# Binding the strand-and-loop face of MraZ

The binder covers a patch of the bacterial transcriptional regulator MraZ made of strands, their neighboring loops and the start of a helix. This surface mixes charged side chains with nonpolar ones. All structures and binding changes here are computed from modelled complexes, and none has been measured.

Target sequence: MISFIGKYYHNLDQKGRVIMPASLREVLTNKYSSGELYLTNAPFDKALHLYPLEEWLKLEEKIRGLPKSDESVMYFLRRVIASAIPCELDKQGRILIPYEHRQDAGINSAVVIVGQIERIEIWDKATWDSITDPTKVDIKRIQDALAKYGL

Starting binder, a 91-residue minibinder: DEEFYELFDKLPAKLQAKIGQVPPSDDPEEARKLAEEKFKGESPEIREALVLWGEMDALEDILEKEPSEEAAKRLEEVMKKLMKLFKKFIQ

In silico complex, binder last:
């Protein structure tokens, strides 16, 4: 397994910890050399992003080249970079999500952990179910927009 | 117990994440030893809090499996110590 894929339903415990699904832990072990992770707010969704160190460094390098005079760049910096913290799984494969991050993402207890190729996403289950419900999404508009990418 | 988690939630996010790195163990004594070693580079008060957290976690696991007056009394003592430390860490 070489990329983060799939979605996994879990609950936070009382301390704010959640088990990282075994399939995703396998990718962390097999593809990445460091156990260091970076947890941050998603830039455009009410969710959290979790990056292996090597992927985080690629994002950071890209951001270094962006103009800080651009308001959209500053939004991204303030939302994503300012909330970023290093973390790692414990020996039982759990990650603790700090209260501040849970508040920012609207996470209560039920979460969906989602593989998104180079990153892991953590969502409140109700929020995830809402944004992925095909009856609540303009499927035709999305189809048309994606056609330019060959999808 | 609600006051405990309210104080925990107010800790700096980086400290909460570090608490998430405390090694788990079935045995409170082993939990303390593992945390002492892992966090030997931290300030004394931060290290004490991390060691107590590991002990608390192990005691809670014990009590989930079976009643124990000794474990319950120690857990109460550990949580009071942690709350005192947390109040110092909150700005």
């Amino acid at each position: 397994m070489i990329s983060f894929i799939g979605k996994y339903y879990h609950n936070l415990d009382q301390k704010g910890r959640v088990i990282m699904p075994a399939s995703l832990r396998e990718v962390l072990t097999n593809k990445y050399s460091s156990g260091e992770l970076y947890l941050t707010n998603a830039p455009f969704d009410k969710a959290l992003h979790l990056y292996p160190l090597e992927e985080w460094l690629k994002l950071e390098e890209k951001i270094r080249g962006l103009p800080k005079s651009d308001e959209s760049v500053m939004y991204f910096l303030r939302r994503v970079i300012a909330s970023a913290i290093p973390c790692e799984l414990d020996k039982q494969g759990r990650i603790l999500i700090p209260y501040e991050h849970r508040q920012d993402a609207g996470i209560n207890s039920a979460v969906v952990i989602v593989g998104q190729i180079e990153r892991i996403e953590i969502w409140d289950k109700a929020t995830w179910d809402s944004i992925t419900d095909p009856t609540k999404v303009d499927i035709k508009r999305i189809q048309d927009a994606l056609a330019k990418y060959g999808l | 117990d609600e006051e405990f988690y309210e104080l925990f939630d107010k800790l700096p996010a980086k400290l909460q994440a570090k608490i998430g790195q405390v090694p788990p163990s079935d045995d409170p004594e082993e939990a303390r030893k593992l945390a002492e070693e892992k966090f030997k580079g931290e300030s004394p008060e931060i290290r004490e809090a991390l060691v107590l957290w590991g002990e608390m976690d192990a005691l809670e696991d014990i009590l989930e499996k079976e009643p124990s007056e000794e474990a319950a009394k120690r857990l109460e003592e550990v949580m009071k110590k942690l709350m005192k430390l947390f109040k110092k860490f909150i700005q």

In the starting model, the binder's first helix lies against target Gln14, Leu96, Tyr99 and Arg102. Its second helix meets target Ile85, Glu88, Pro98 and Tyr99, and the following loop reaches target Lys91 and Gln92. The third helix pairs with target Glu88, while the fourth faces target Lys15 and Arg17. Each variant is built on the running best, initially this design.

## The fourth and second helices

Grafting D57N onto the running best is predicted to loosen its grip on the target severely. Binder Asp57, in the fourth helix, forms salt bridges with target Lys15 and Arg17. Asparagine is nearly the same shape but neutral, and with it the model cannot place the binder reliably. That suggests these basic residues need a negative partner. Asp57 stays.

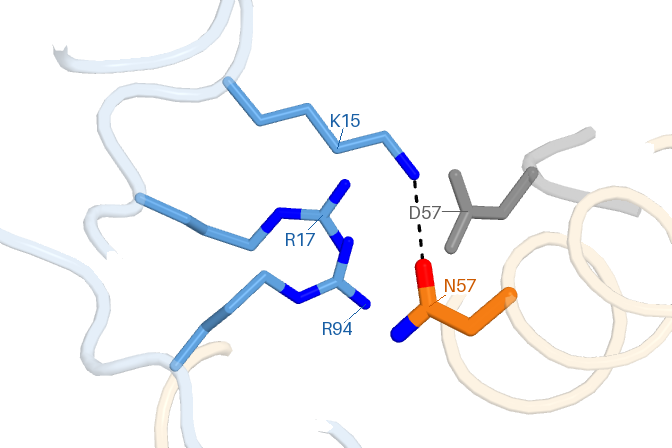
D57N near target Lys15, Arg17 and Arg94, with the old side chain in gray, the new one in orange and target residues in blue. The close-ups each come from a single predicted structure, whose polar contacts are dashed; a bond that most other predictions lack is treated as absent in the text.

It seems from the modelling that the I19V variant binds less strongly than the running best. Binder Ile19, in the second helix, has no consistent contact with the target, yet shortening it leaves the docking uncertain. The contacts don't explain this, though the lost methylene may support the binder's own packing. Ile19 is kept.

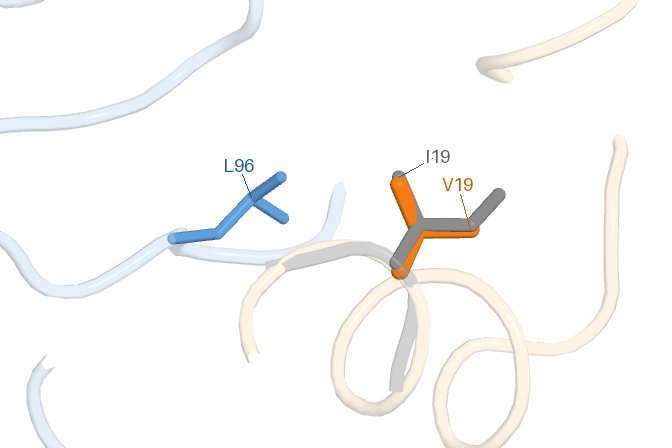
I19V shown with target Leu96.

If you make A17K in this binder, predicted binding goes down sharply. Binder Ala17, also in the second helix, only grazes target Ile85, Pro86, Cys87 and Pro98. The lysine variant has no dependable bound arrangement. Probably the helix sits too close to this largely nonpolar patch to admit a long, charged side chain, so alanine remains.

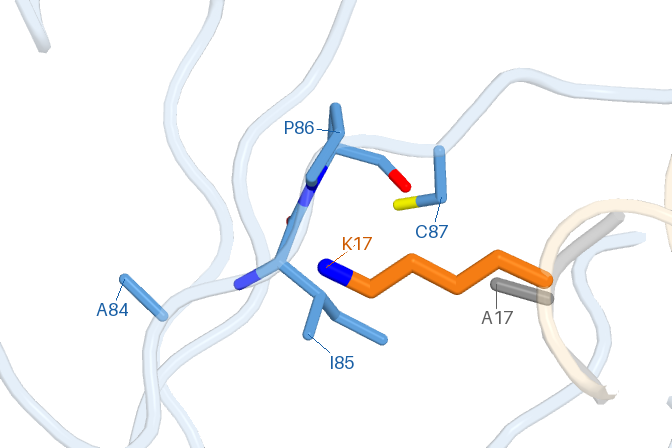
A17K laid onto the earlier design's pose, beside target Ala84, Ile85, Pro86 and Cys87.

For W53Y against the running best, the computed result is weaker binding. Binder Trp53, in the fourth helix, rests against target Lys15, and with tyrosine the binder's position becomes unclear. An indole offers a broader face to a lysine side chain than a phenol does, which may be why aromatic character alone falls short. Trp53 is retained.

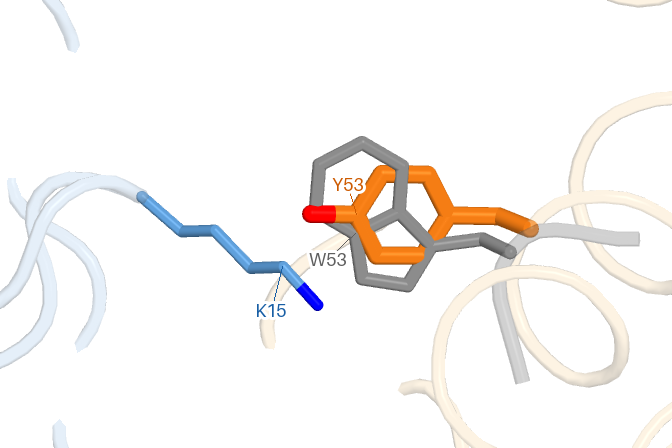
W53Y next to target Lys15.

## The first helix beside target Tyr99

Engineered into the running best, the D9M edit is predicted to tighten binding. Binder Asp9 lies against target Tyr99 and forms a salt bridge with target Arg102. Methionine gives up the bridge but keeps the tyrosine contact. A longer, flexible chain may cover the ring better, and an exposed salt bridge often contributes little because water competes for both charges. This variant becomes the running best.

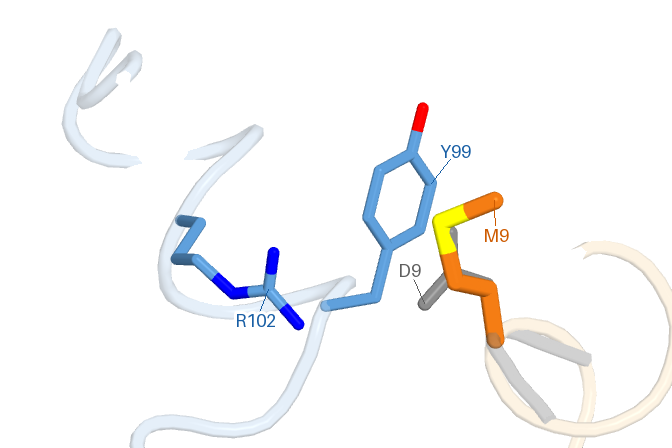
D9M with target Tyr99 and Arg102.

When M9K is introduced into the running best, modelled binding improves again. Both side chains lean on target Tyr99, so the contacts alone don't account for the gain. Lysine keeps a long aliphatic stretch and adds a positive tip, which could interact favorably with the ring. Lys9 is carried forward.

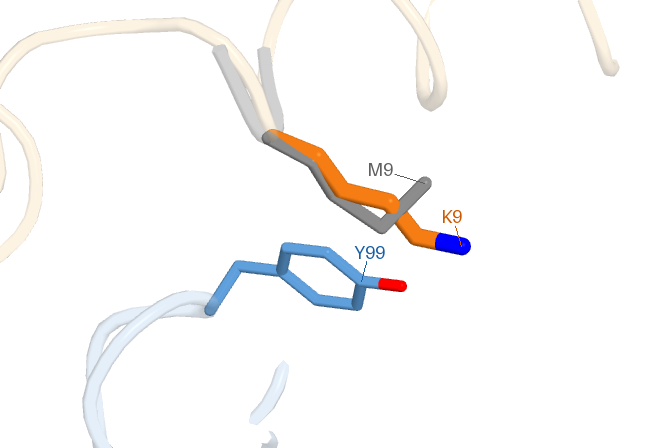
M9K beside target Tyr99.

## Around target Gln14, Lys15 and Arg17

Grafting Y5A onto the running best greatly loosens its predicted grip. Binder Tyr5, in the first helix, now sits against both target Gln14 and Lys15. Alanine removes the whole ring, and no trustworthy complex emerges. The ring likely helps seat this end of the helix on the target loop, and it stays in place.

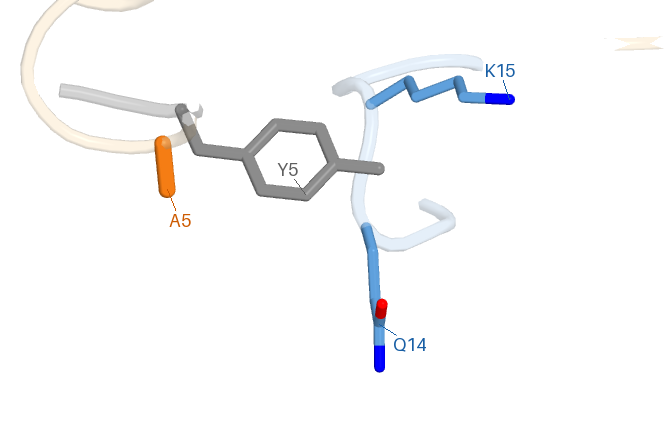
Y5A facing target Gln14 and Lys15.

The D57P variant appears to bind far less strongly than the running best in the model. As with asparagine, the charge that pairs binder Asp57 with target Lys15 and Arg17 is gone, and the binding mode is unresolved. Proline may also distort the fourth helix, but the missing carboxylate is what both replacements share. Asp57 again stays.

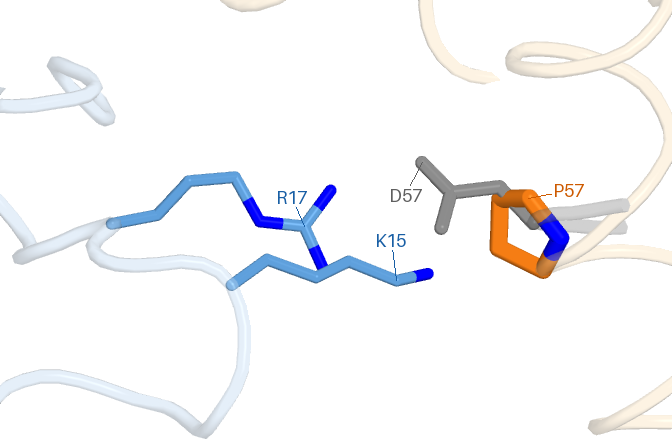
D57P laid onto the earlier design's pose, with target Lys15 and Arg17.

## The first two helices across the strands and loops

If you make K14W in this binder, computed binding stays about where it is. Binder Lys14, in the second helix, rests on target Ile85, whereas tryptophan only brushes it. The large ring apparently finds no pocket to fill, so the running best keeps its lysine.

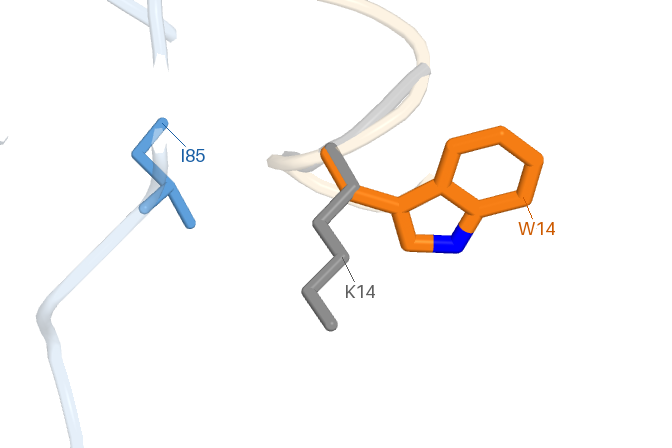
K14W near target Ile85.

Set against the running best, F8Y gives much weaker predicted binding. Binder Phe8, in the first helix, makes a hydrophobic contact with target Leu96. Tyrosine loses that contact, instead touching target Lys15 and hydrogen bonding to its backbone. The hydroxyl's need for a polar partner plausibly draws the ring away from the leucine, and the new bond does not appear to compensate. Phe8 is kept.

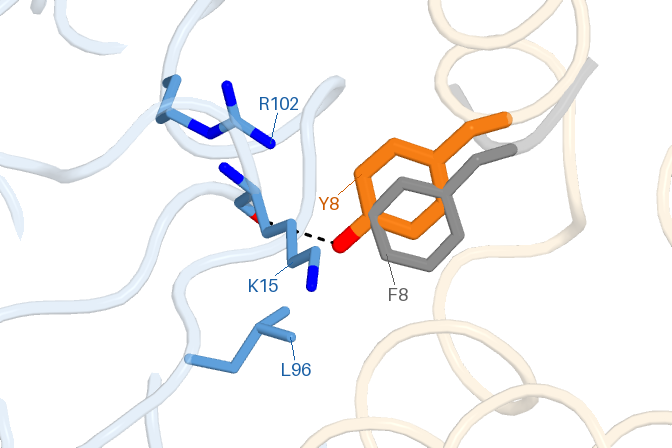
F8Y among target Lys15, Leu96 and Arg102.

Engineered into the running best, Y5E is expected to loosen binding considerably. You might imagine glutamate pairing with target Lys15, but it makes no lasting contact, while binder Tyr5 covers both target Gln14 and Lys15. Together with the alanine result, this points to the ring's packing surface as what matters. Tyr5 remains.

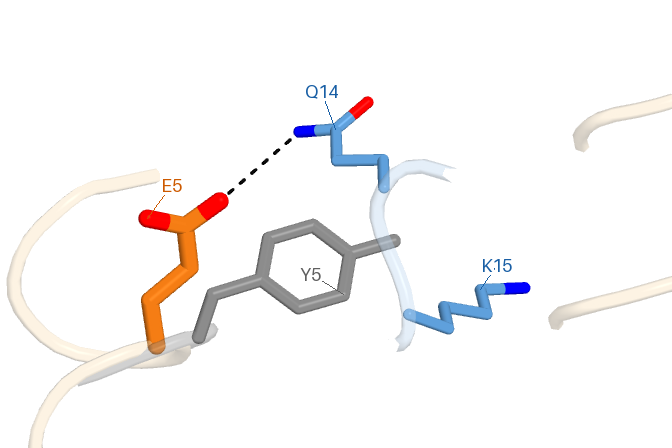
Y5E with target Gln14 and Lys15.

When A13Y is introduced into the running best, predicted binding declines steeply. Binder Ala13, in the second helix, is nestled against target Ile85, Pro98 and Glu100. Tyrosine still touches Ile85 and Glu100 and reaches target His101, but it loses Pro98. The bulky ring probably disrupts a close fit that a methyl group allows, so Ala13 is retained.

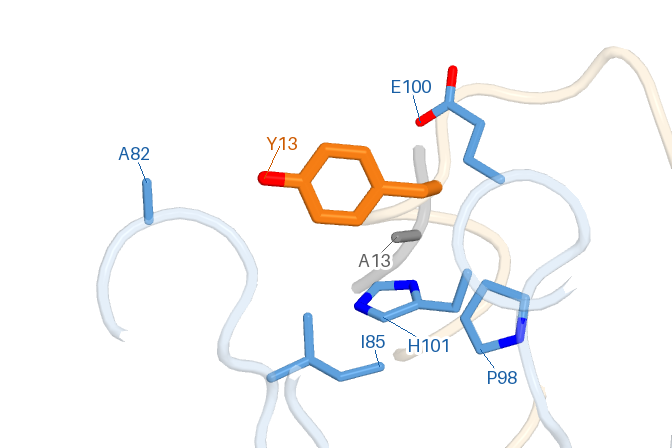
A13Y surrounded by target Ala82, Ile85, Pro98, Glu100 and His101.

Grafting Q21A onto the running best improves its modelled grip on the target. Binder Gln21, in the second helix, lies against target Glu88, and alanine preserves that contact. Binder Pro24, in the following loop, also gains a contact with target Asp90. The shorter side chain may let this stretch settle closer to the target loop. Ala21 joins Lys9 in the running best.

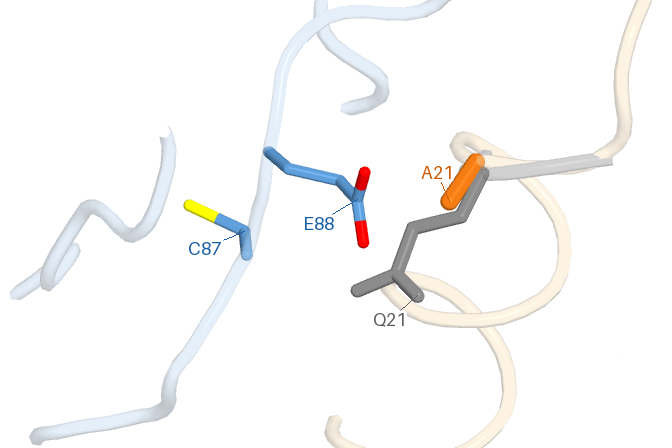
Q21A beside target Cys87 and Glu88.

By the model's estimate, the K14R variant binds about as strongly as the running best. Binder Lys14 now rests on target Pro86, and arginine does the same. Since tryptophan also made little difference, this position seems to tolerate quite different large side chains. Lys14 stays.

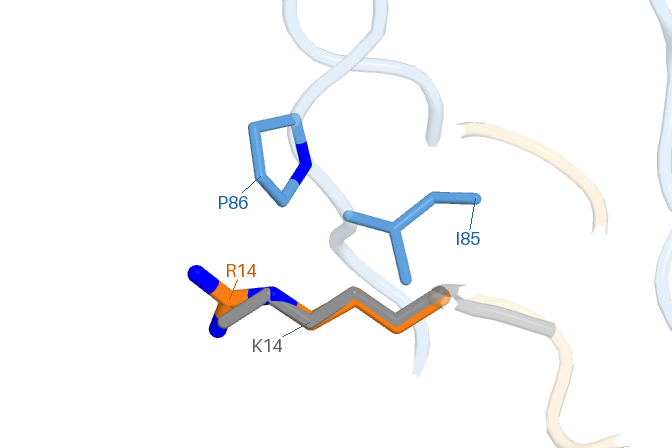
K14R with target Ile85 and Pro86.

If you make K9R in this binder, predicted binding is essentially unchanged. Arginine lies against target Tyr99 just as binder Lys9 does. Both are long and positive, which fits the idea that this combination suits the site better than a neutral chain or a short acid. Lysine is kept.

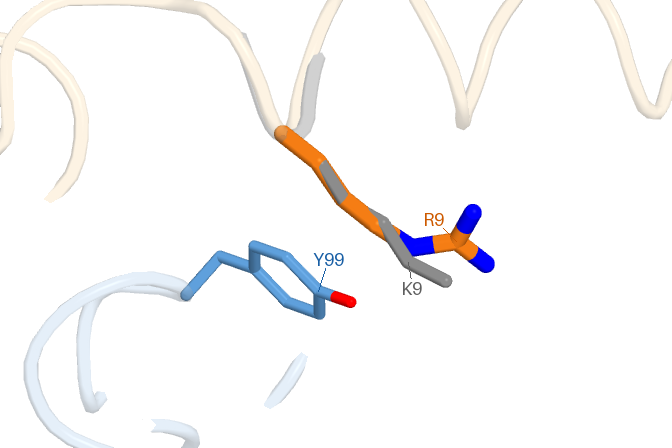
K9R against target Tyr99.

## The whole interface

The best design overall carries D9K/Q21A. It is predicted to bind far better than the starting design, and its interface is modelled with confidence.

Final binder: DEEFYELFKKLPAKLQAKIGAVPPSDDPEEARKLAEEKFKGESPEIREALVLWGEMDALEDILEKEPSEEAAKRLEEVMKKLMKLFKKFIQ

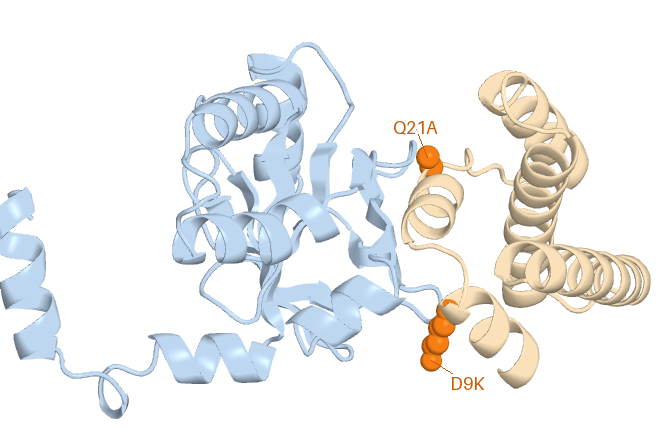
The whole final complex, with the target in pale blue, the binder in pale orange and the side chains that differ from the start as orange spheres.

The predictions favor a binder that meets target Lys15 and Arg17 with a carboxylate at position 57 and flanks Lys15 with the rings of binder Tyr5 and Trp53. They also favor a nonpolar phenylalanine at binder position 8, against target Leu96, and a long, positive side chain at position 9, against target Tyr99.

Along the binder's second helix, the models prefer alanine at 13 and 17, near target Ile85 and Pro98, and at 21, near target Glu88. Isoleucine is preferred to valine at 19, while lysine, arginine and tryptophan fare similarly at 14.

The final model also keeps salt bridges from binder Glu60 to target Lys15 and from binder Lys38 to target Glu88. Binder Gln16 hydrogen bonds to the backbone of target Tyr99, and binder Pro24 rests on target Asp90, Lys91 and Gln92. These binder positions were never varied, so their individual importance is unknown.

On these predictions, avoid removing the binder's charge at 57, shrinking its rings at 5 or 53, adding a hydroxyl at 8, or putting bulk at 13 or 17. An added hydrogen bond or salt bridge is not in itself a reason to prefer a side chain on this surface.